# Substitution by substitution: a nanobody against UPF0122 protein DEW35_01085

The target is UPF0122 protein DEW35_01085 from an Oscillospiraceae bacterium.

Target sequence, possibly a single domain: MAEKNLLLGSLNDVYGEFLSDKQRRIVSAYYDEDLSLAEIAENENITRQAVLDLIKRASAKLNGLEKKYGYLDKFLSLKALSEKVKSGDKTALRKMLDIIDDI

Starting nanobody, numbered sequentially along the chain: EVQLQASGGGLVQAGGSLRLSCAASGSTSSILVMAWYRQSPGKERELVAKSIEEITEYADSVKGRFTISNDAAKNTVDLQMNSLKPEDTAVYYCNAGDSIFAGEEGSEDSVWGQGTQVTVSS

Backbone model:
Amino acid sequence: MAEKNLLLGSLNDVYGEFLSDKQRRIVSAYYDEDLSLAEIAENENITRQAVLDLIKRASAKLNGLEKKYGYLDKFLSLKALSEKVKSGDKTALRKMLDIIDDI
Amino acid sequence: EVQLQASGGGLVQAGGSLRLSCAASGSTSSILVMAWYRQSPGKERELVAKSIEEITEYADSVKGRFTISNDAAKNTVDLQMNSLKPEDTAVYYCNAGDSIFAGEEGSEDSVWGQGTQVTVSS
């Protein structure tokens, strides 16, 4: 299990097509590859402040998309409930069906 | 419906360790998120660590020192706190909800446990 913050990386996986290629790449470098701001700035040939500003803008957009559409929340909920269904939890099955109907 | 019972707080010297534990009971089928928050006097409550399935998220101030872990069979989430500092002194609250946004300001869809005091002396 990874101890790093992966939520923004997961949001980038779901919604990254709504970001510029540069934003998507830099978010992945920071959250998935765990690169420092200084390392990203060197790789992209921009300032550390520009990297930070870009990450903040991209993160705000990713969070906004998830608040509007909720697809990561739904995917994670379905994953968690499916394990409970495998063990016979009929309440979990009903909850899964309710989530699917909301898509 | 869901009840949370937190334990493990106490007094510890700087550099020491504590393990907090939070157990969920009741209607636990819809729990997606379990998290630890803390609140120091005069400050707003802040996220310490969040566990969403196998995804973890940590406050910058605790990365590398604290570890969140969950046990789905026991419906528990633990917070192992190492290399404690006086600034970690706070009341720690566990939170559980059915949304990745559970516990955030304005959210009414999650459940809070009773606080447990952690005091780190210098």
């Amino acid at each position: 299990m990874a101890e790093k913050n992966l939520l923004l990386g997961s949001l980038n996986d779901v919604y990254g097509e709504f970001l510029s290629d540069k934003q998507r790449r830099i978010v992945s470098a920071y959250y998935d590859e765990d690169l420092s701001l200084a390392e990203i700035a060197e790789n992209e040939n921009i300032t550390r402040q520009a990297v930070l500003d870009l990450i903040k803008r991209a993160s705000a957009k990713l969070n906004g998309l998830e608040k509007k559409y909720g697809y990561l929340d739904k995917f994670l909920s379905l994953k968690a409930l499916s394990e409970k269904v495998k063990s016979g939890d009929k309440t979990a099955l009903r909850k899964m069906l309710d989530i699917i109907d909301d898509i | 419906e869901v009840q949370l019972q937190a334990s493990g707080g106490g007094l510890v010297q700087a550099g020491g360790s504590l393990r907090l534990s939070c157990a969920a009971s009741g209607s636990t089928s819809s729990i997606l998120v379990m998290a630890w928050y803390r609140q120091s006097p005069g400050k707003e409550r802040e996220l310490v660590a969040k566990s969403i399935e196998e995804i973890t998220e940590y406050a910058d101030s605790v990365k590398g020192r604290f570890t969140i872990s969950n046990d789905a069979a026991k419906n528990t989430v633990d917070l192992q706190m190492n290399s404690l500092k006086p600034e970690d002194t706070a009341v720690y609250y566990c939170n559980a909800g059915d949304s990745i946004f559970a516990g955030e300001e304005g959210s009414e869809d999650s459940v809070w446990g009773q606080g447990t005091q952690v005091t780190v002396s210098s």

All structures and binding outcomes here are computed, not measured.

## Round 1

We begin with the nanobody substitutions p.Ile31Phe, p.Glu57Ser and p.Ile100Trp. Ile31 grazes target Lys84, Glu57 rests against target Asn5, and Ile100 in CDR3 lies against target Glu66 and Asp73, with a backbone hydrogen bond to the latter.

Owing to these changes, the complex is predicted to weaken, so the starting design remains the parent sequence. No reliable pose emerges, though tryptophan may be too bulky for position 100.

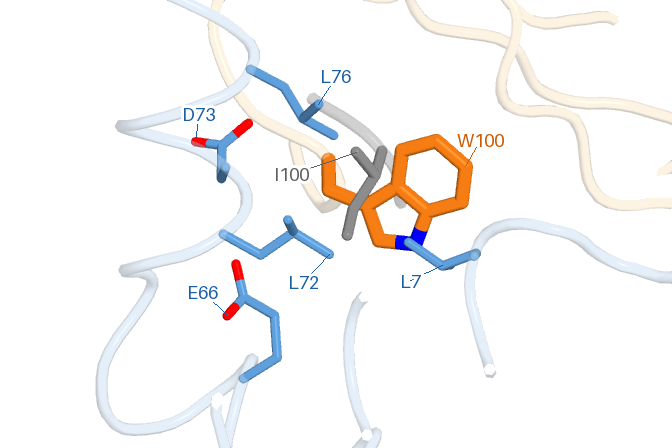
Nanobody p.Ile100Trp, old side chain gray and new orange, near target Leu7, Glu66 and Asp73 in blue. Only one of the repeated predictions is pictured each time, with dashes for its possible hydrogen bonds; the discussion ignores those that don't recur across predictions.

## Round 2

The substitutions are p.Ser29Asn, p.Leu32Ile and p.Ile52Tyr. Ser29 in CDR1 hydrogen-bonds to target Lys84 and Asp89 and contacts target Lys95. Leu32 meets target Leu76, while Ile52 brushes target Leu7 and Leu76.

With these in place, predicted binding is weaker than for the parent sequence. The variant cannot be placed confidently, leaving the cause open.

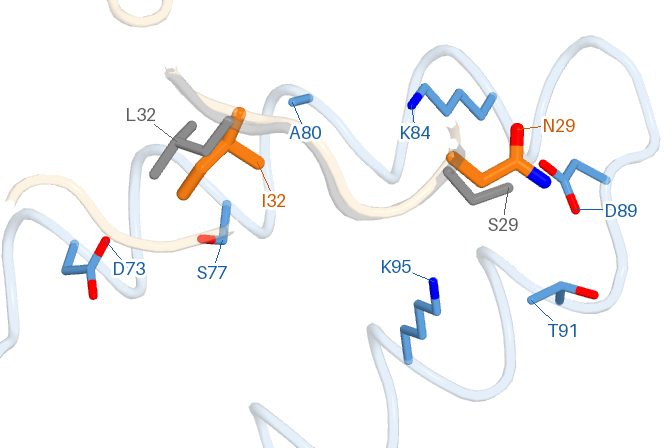
p.Ser29Asn and p.Leu32Ile overlaid on the parent pose, near target Ala80, Lys84 and Asp89.

## Round 3

Here p.Glu53Tyr and p.Thr56Ile are examined, both in CDR2. Glu53 lies against target Ala80 and hydrogen-bonds to its backbone; Thr56 skims target residues Glu3 to Leu6.

Predicted binding is enhanced, and both enter the parent sequence. Tyr53 loses the hydrogen bond but covers target Lys79 and Ala80, while Ile56 stays peripheral. An aromatic ring plausibly suits the lysine's hydrocarbon stem and the alanine's methyl group, although either substitution could contribute.

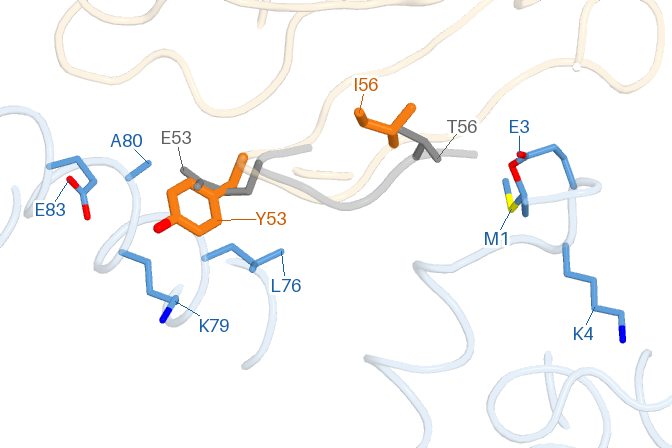
p.Glu53Tyr and p.Thr56Ile with target Glu3, Lys79 and Ala80.

## Round 4

Next, p.Tyr53Asp removes that ring from target Lys79 and Ala80, and p.Tyr58His replaces a residue grazing target Glu3.

The model reports impaired binding. Asp53 forms a salt bridge with target Lys79, His58 has no stable contact, and Ser29 loses its packing against target Lys95. An exposed charge pair may be poor compensation for lost packing.

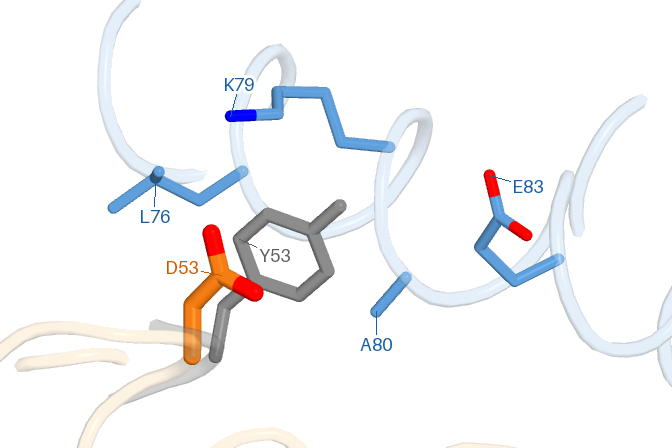
p.Tyr53Asp beside target Lys79, Ala80 and Glu83.

## Round 5

This round pairs p.Ser30Ile with p.Ser99Ala. Ser30 touches and hydrogen-bonds to target Lys95; Ser99 just reaches target Asp73.

Against the parent sequence, the prediction is far worse. There is no dependable pose, but branched isoleucine might crowd CDR1.

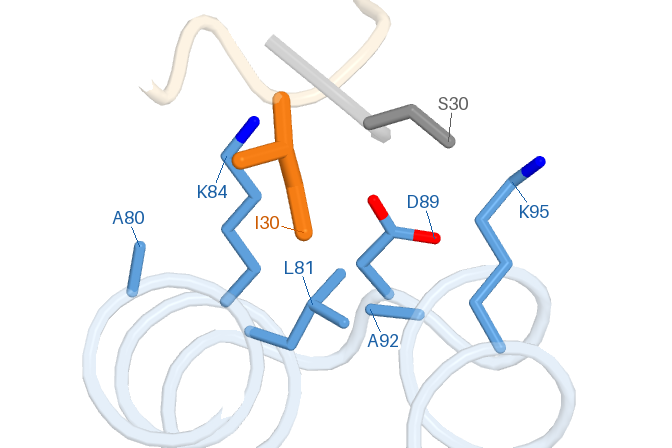
p.Ser30Ile overlaid on the parent pose, near target Leu81, Lys84 and Lys95.

## Round 6

Now come p.Ile55Leu and p.Phe101Trp. Ile55 sits among target Leu6, Leu7 and Leu76, and Phe101 lies along target Glu66 and Lys67.

Owing to this pair, the modelled complex strengthens, and both are kept. Leu55 contacts target Leu7 and Leu76, Trp101 retains its predecessor's partners, and nanobody Lys63 stops packing against target Glu3. The gain may reflect a better fit to much the same surfaces.

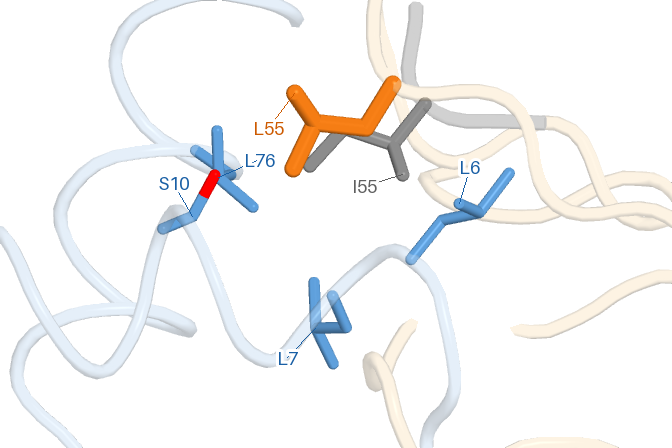
p.Ile55Leu among target Leu6, Leu7 and Leu76.

## Round 7

The substitutions p.Ile56Thr, p.Glu57Gly and p.Asp98Asn alter light contacts: Ile56 with target Leu6, Glu57 with target Lys4, Asn5 and Leu7, and Asp98 with target Asp73 and Ser77.

With these in place, expected binding is far weaker, and no trustworthy pose results. Such faint contacts do not explain the loss.

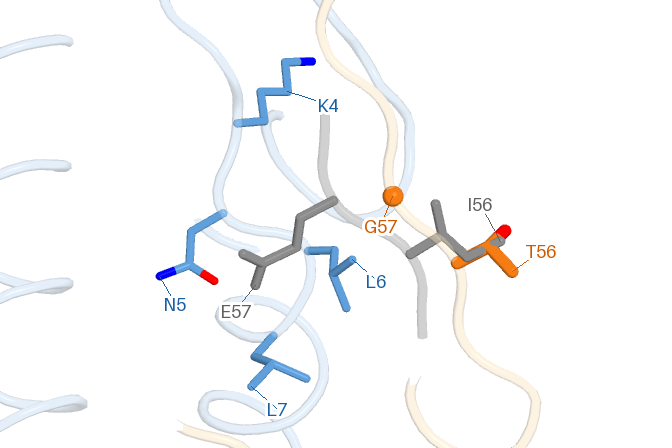
p.Glu57Gly and p.Ile56Thr near target Lys4, Asn5 and Leu6.

## Round 8

Here we examine p.Ser30Gly, p.Glu57Gly and p.Glu105Pro. Ser30 hydrogen-bonds to target Lys95, Glu57 skims the target's N-terminal segment, and Glu105 has no lasting contact.

Computed binding is enhanced, and all three carry forward. Both glycines touch the target only lightly and Pro105 stays clear; Leu55 gains packing against target Leu6, while Ser99 loses a hydrogen bond to target Asp73. The loops may settle more favorably. Notice that p.Glu57Gly also appears in round 7: a group's outcome need not describe each member.

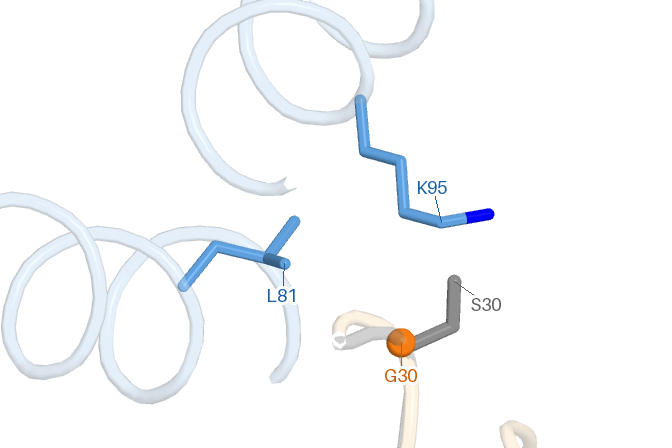
p.Ser30Gly near target Leu81 and Lys95.

## Round 9

Consider p.Tyr53Pro, p.Gly57Asp and p.Asp98Arg. Tyr53 covers target Lys79 and Ala80, Gly57 grazes target Leu6, and Asp98 brushes target Asp73 and Ser77.

The model returns severely impaired binding and no reliable pose. Proline removes the aromatic ring and may distort CDR2, though its share is unknown.

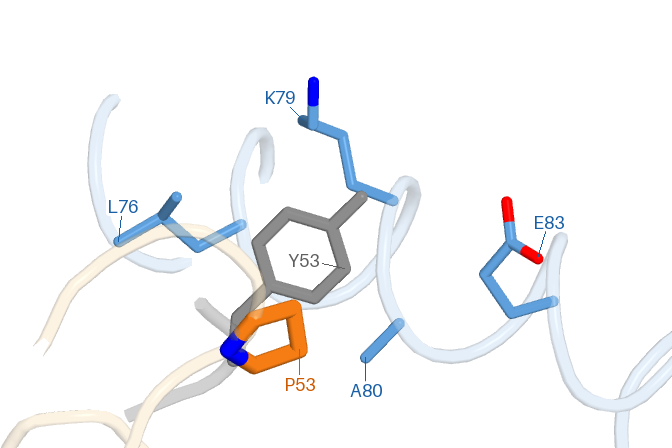
p.Tyr53Pro beside target Lys79 and Ala80.

## Round 10

This round combines p.Ser29Gly, p.Tyr58Met and p.Asp98Gln. Ser29 hydrogen-bonds to target Lys84 and Asp89 and nestles against target Thr91, Ala92 and Lys95. Tyr58 has no stable contact, and Asp98 skims target Asp73 and Ser77.

Relative to the parent sequence, predicted binding is much worse. Gly29 makes only glancing contacts, Met58 and Gln98 add nothing, and Trp101 loses its packing against target Lys67. Losing the serine's network is a likely contributor.

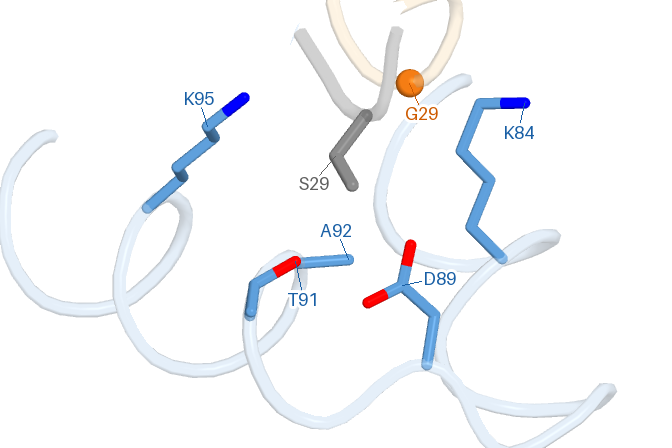
p.Ser29Gly near target Lys84, Asp89 and Lys95.

## Round 11

The substitutions are p.Tyr53Phe, facing target Lys79 and Ala80, and p.Trp101Gly, facing target Glu66 and Lys67.

After these changes, the predicted complex holds about as before, and the parent sequence stays. Phe53 keeps both partners and adds target Glu83, while Gly101 loses steady contact. Either the tyrosine hydroxyl and tryptophan ring are dispensable, or a gain offsets a loss.

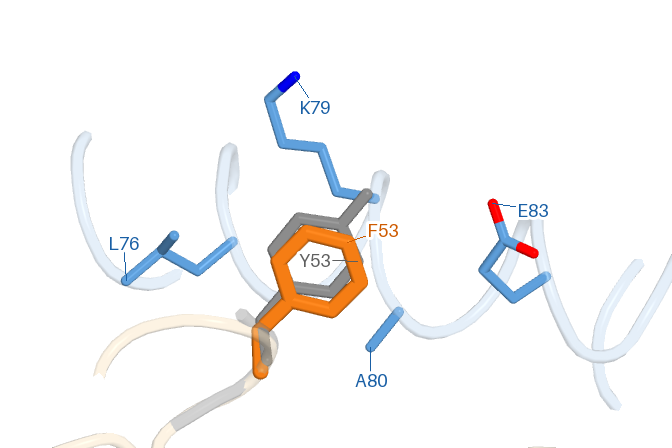
p.Tyr53Phe beside target Lys79, Ala80 and Glu83.

## Round 12

In CDR3, p.Ser99Asn changes a residue grazing target Asp73, and p.Ser107Asp changes one without lasting contact.

With both in place, predicted binding is stronger, and they join the parent sequence. The contacts are unchanged and do not explain the gain.

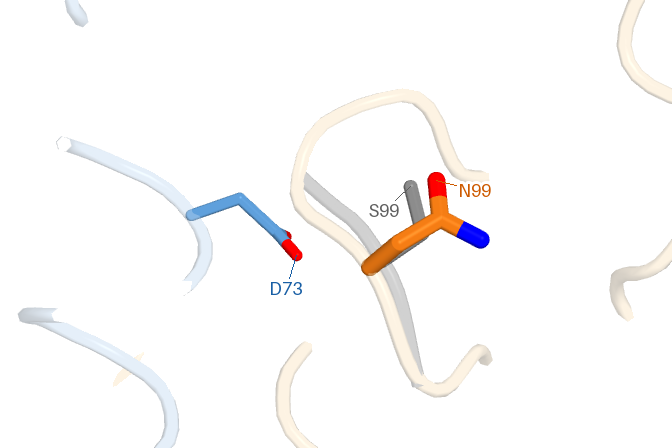
p.Ser99Asn near target Asp73.

## Round 13

Here p.Ser29Asn and p.Ile31Val are examined. Ser29 holds its hydrogen bonds to target Lys84 and Asp89, and Ile31 brushes that lysine.

Modelled binding is diminished. Asn29 hydrogen-bonds to target Thr91 and Lys95 instead, Val31 makes no stable contact, and Tyr53 gains target Leu76. The replacement bonds may be worth less than the serine's.

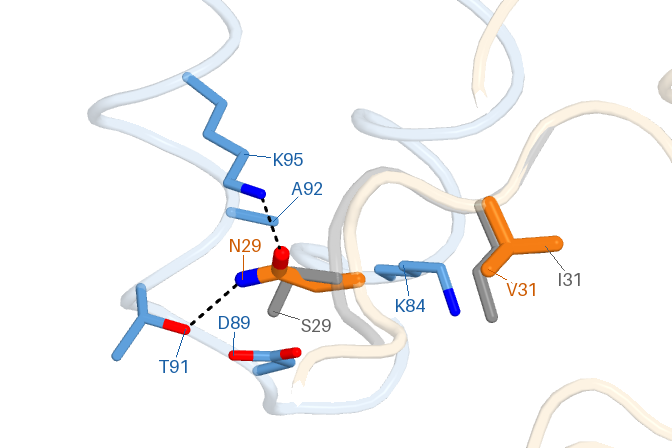
p.Ser29Asn and p.Ile31Val with target Lys84, Asp89, Thr91 and Lys95.

## Round 14

Next are p.Leu32Ile and p.Leu55Lys, replacing leucines that rest on target Leu76 and Leu6, respectively.

The model indicates greatly impaired binding. Ile32 shifts to target Ser77 and Ala80, while Tyr53 picks up target Leu76. Lys55 contacts target Leu6 and Leu7 and hydrogen-bonds to target Ser10. Placing a charge among leucines may cost more than these contacts return.

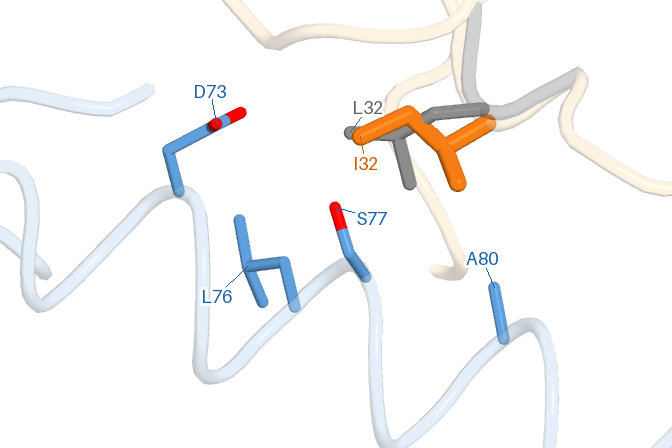
p.Leu32Ile near target Leu76, Ser77 and Ala80.

## Round 15

This round pairs p.Lys50Asn with p.Ile52Tyr. Both original residues press against target Leu6, and Ile52 also meets target Leu7.

Compared with the parent sequence, the prediction is far worse. The pose is unresolved, as with Tyr52 in round 2, suggesting that the ring may not fit.

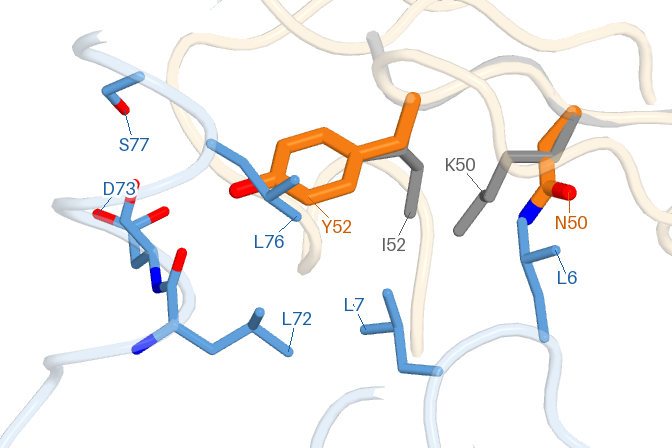
p.Ile52Tyr and p.Lys50Asn overlaid on the parent pose, near target Leu6, Leu7 and Leu76.

## Round 16

Consider p.Ser29Leu, p.Tyr53Lys and p.Ile100Thr. Ser29 bonds to target Lys84 and Asp89, Tyr53 covers target Lys79 and Ala80, and Ile100 contacts target Leu7, Glu66 and Asp73.

Owing to this trio, the complex is expected to weaken sharply. No dependable pose emerges, perhaps because contacts in all three loops are disturbed together.

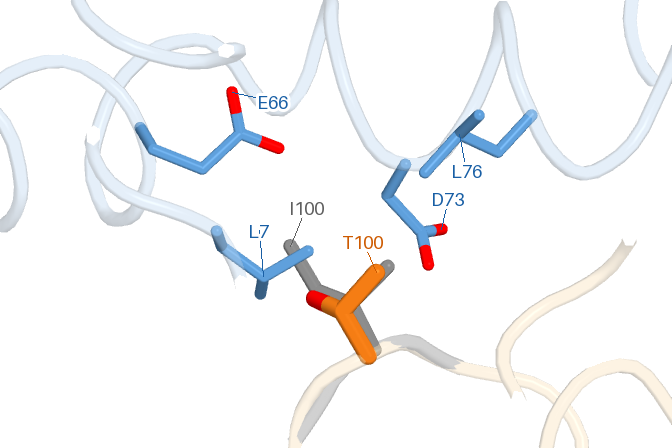
p.Ile100Thr overlaid on the parent pose, near target Leu7, Glu66 and Asp73.

## Round 17

Now p.Tyr53Arg replaces the ring over target Lys79 and Ala80, and p.Ile56Val shortens a residue grazing target Leu6.

With these in place, computed binding is far weaker. The pose is uncertain, but arginine could be repelled by target Lys79.

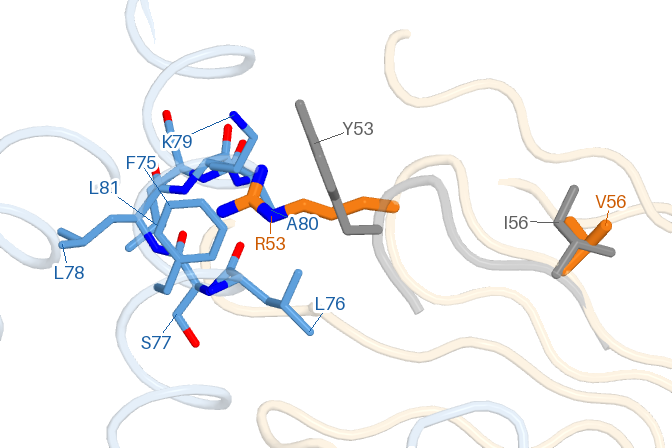
p.Tyr53Arg and p.Ile56Val overlaid on the parent pose, with target Leu76, Lys79 and Ala80.

## Round 18

Here we examine p.Ile52Glu and p.Tyr58Trp. Ile52 lies against target Leu6 and Leu7, and Tyr58 skims target Glu3.

Predicted binding is greatly diminished. Glu52 contacts target Leu76 and hydrogen-bonds to target Ser77, but sits close to the negative target Asp73. Trp58 and Leu32 gain target Leu6 and Leu81, respectively, while Ser29 loses its hydrogen bonds. Charge repulsion may displace the nanobody enough to disrupt CDR1.

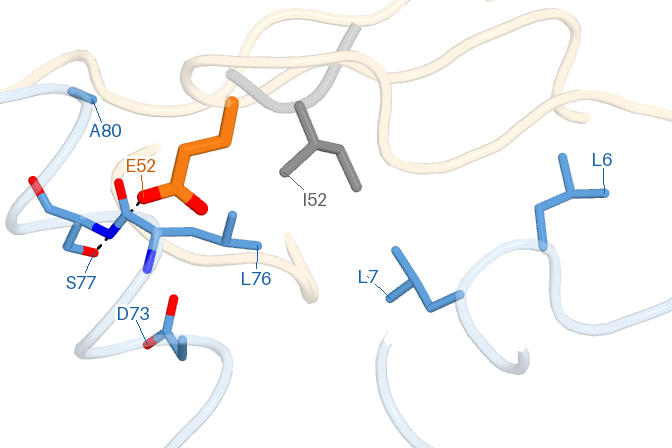
p.Ile52Glu near target Asp73, Leu76 and Ser77.

## Round 19

The substitutions are p.Ser29Gly, p.Leu55Thr and p.Asn99Ser. Ser29 bonds to target Lys84 and Asp89, Leu55 rests on target Leu6, and Asn99 brushes target Asp73.

The model gives impaired binding. Thr55 contacts target Leu6 and Leu7 and Ser99 stays peripheral, but Gly29 only grazes the target and Thr28 loses its backbone bond to target Lys84. A loosened CDR1 is again a plausible cause.

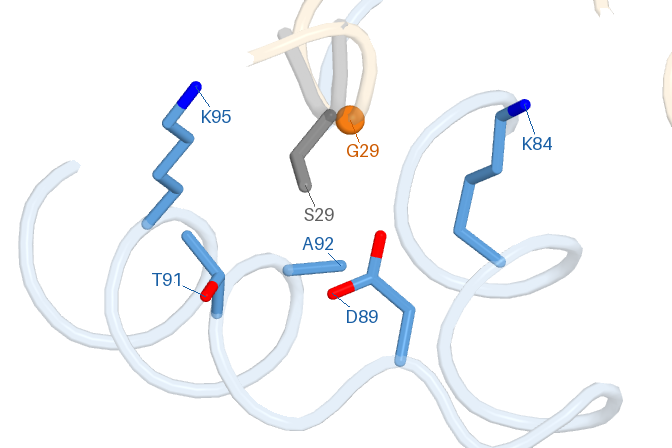
p.Ser29Gly with target Lys84, Asp89 and Lys95.

## What this target wants

The best design is the parent sequence from round 12, predicted to bind far better than the start, with a confidently modelled interface. It carries p.Ser30Gly, p.Glu53Tyr, p.Ile55Leu, p.Thr56Ile, p.Glu57Gly, p.Ser99Asn, p.Phe101Trp, p.Glu105Pro and p.Ser107Asp.

Final nanobody: EVQLQASGGGLVQAGGSLRLSCAASGSTSGILVMAWYRQSPGKERELVAKSIYELIGYADSVKGRFTISNDAAKNTVDLQMNSLKPEDTAVYYCNAGDNIWAGEPGDEDSVWGQGTQVTVSS

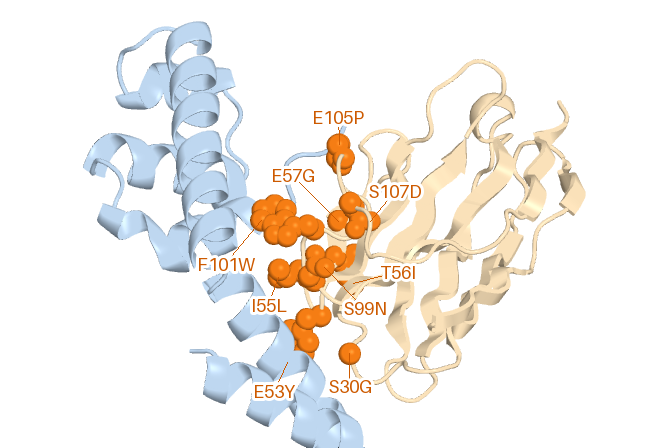
The final complex, with the target pale blue, the nanobody pale orange and side chains that differ from the start as orange spheres.

Because substitutions always come in groups here, preferences at single positions are inferences. In CDR1, the predictions favor a small, polar Ser29 bonded to target Asp89, with backbone bonds from Thr28 and Ser29 to target Lys84. Every variant replacing Ser29 fares worse. They also favor a small residue at position 30 and Leu32 against target Leu76.

In CDR2, they favor aliphatic Ile52 and Leu55, alongside Lys50, on the patch formed by target Leu6 and Leu7, and an aromatic ring at position 53 over target Lys79 and Ala80. In CDR3, they favor Ile100 against target Leu7, Glu66 and Asp73. Trp101 covers target Glu66 and Lys67, although its ring may not be essential.

The predictions argue against charge at nanobody positions 52, 53 and 55, and extra bulk at 30, 52 and 100. They also counsel keeping Asp98, since every variant replacing it fares far worse despite its faint contacts.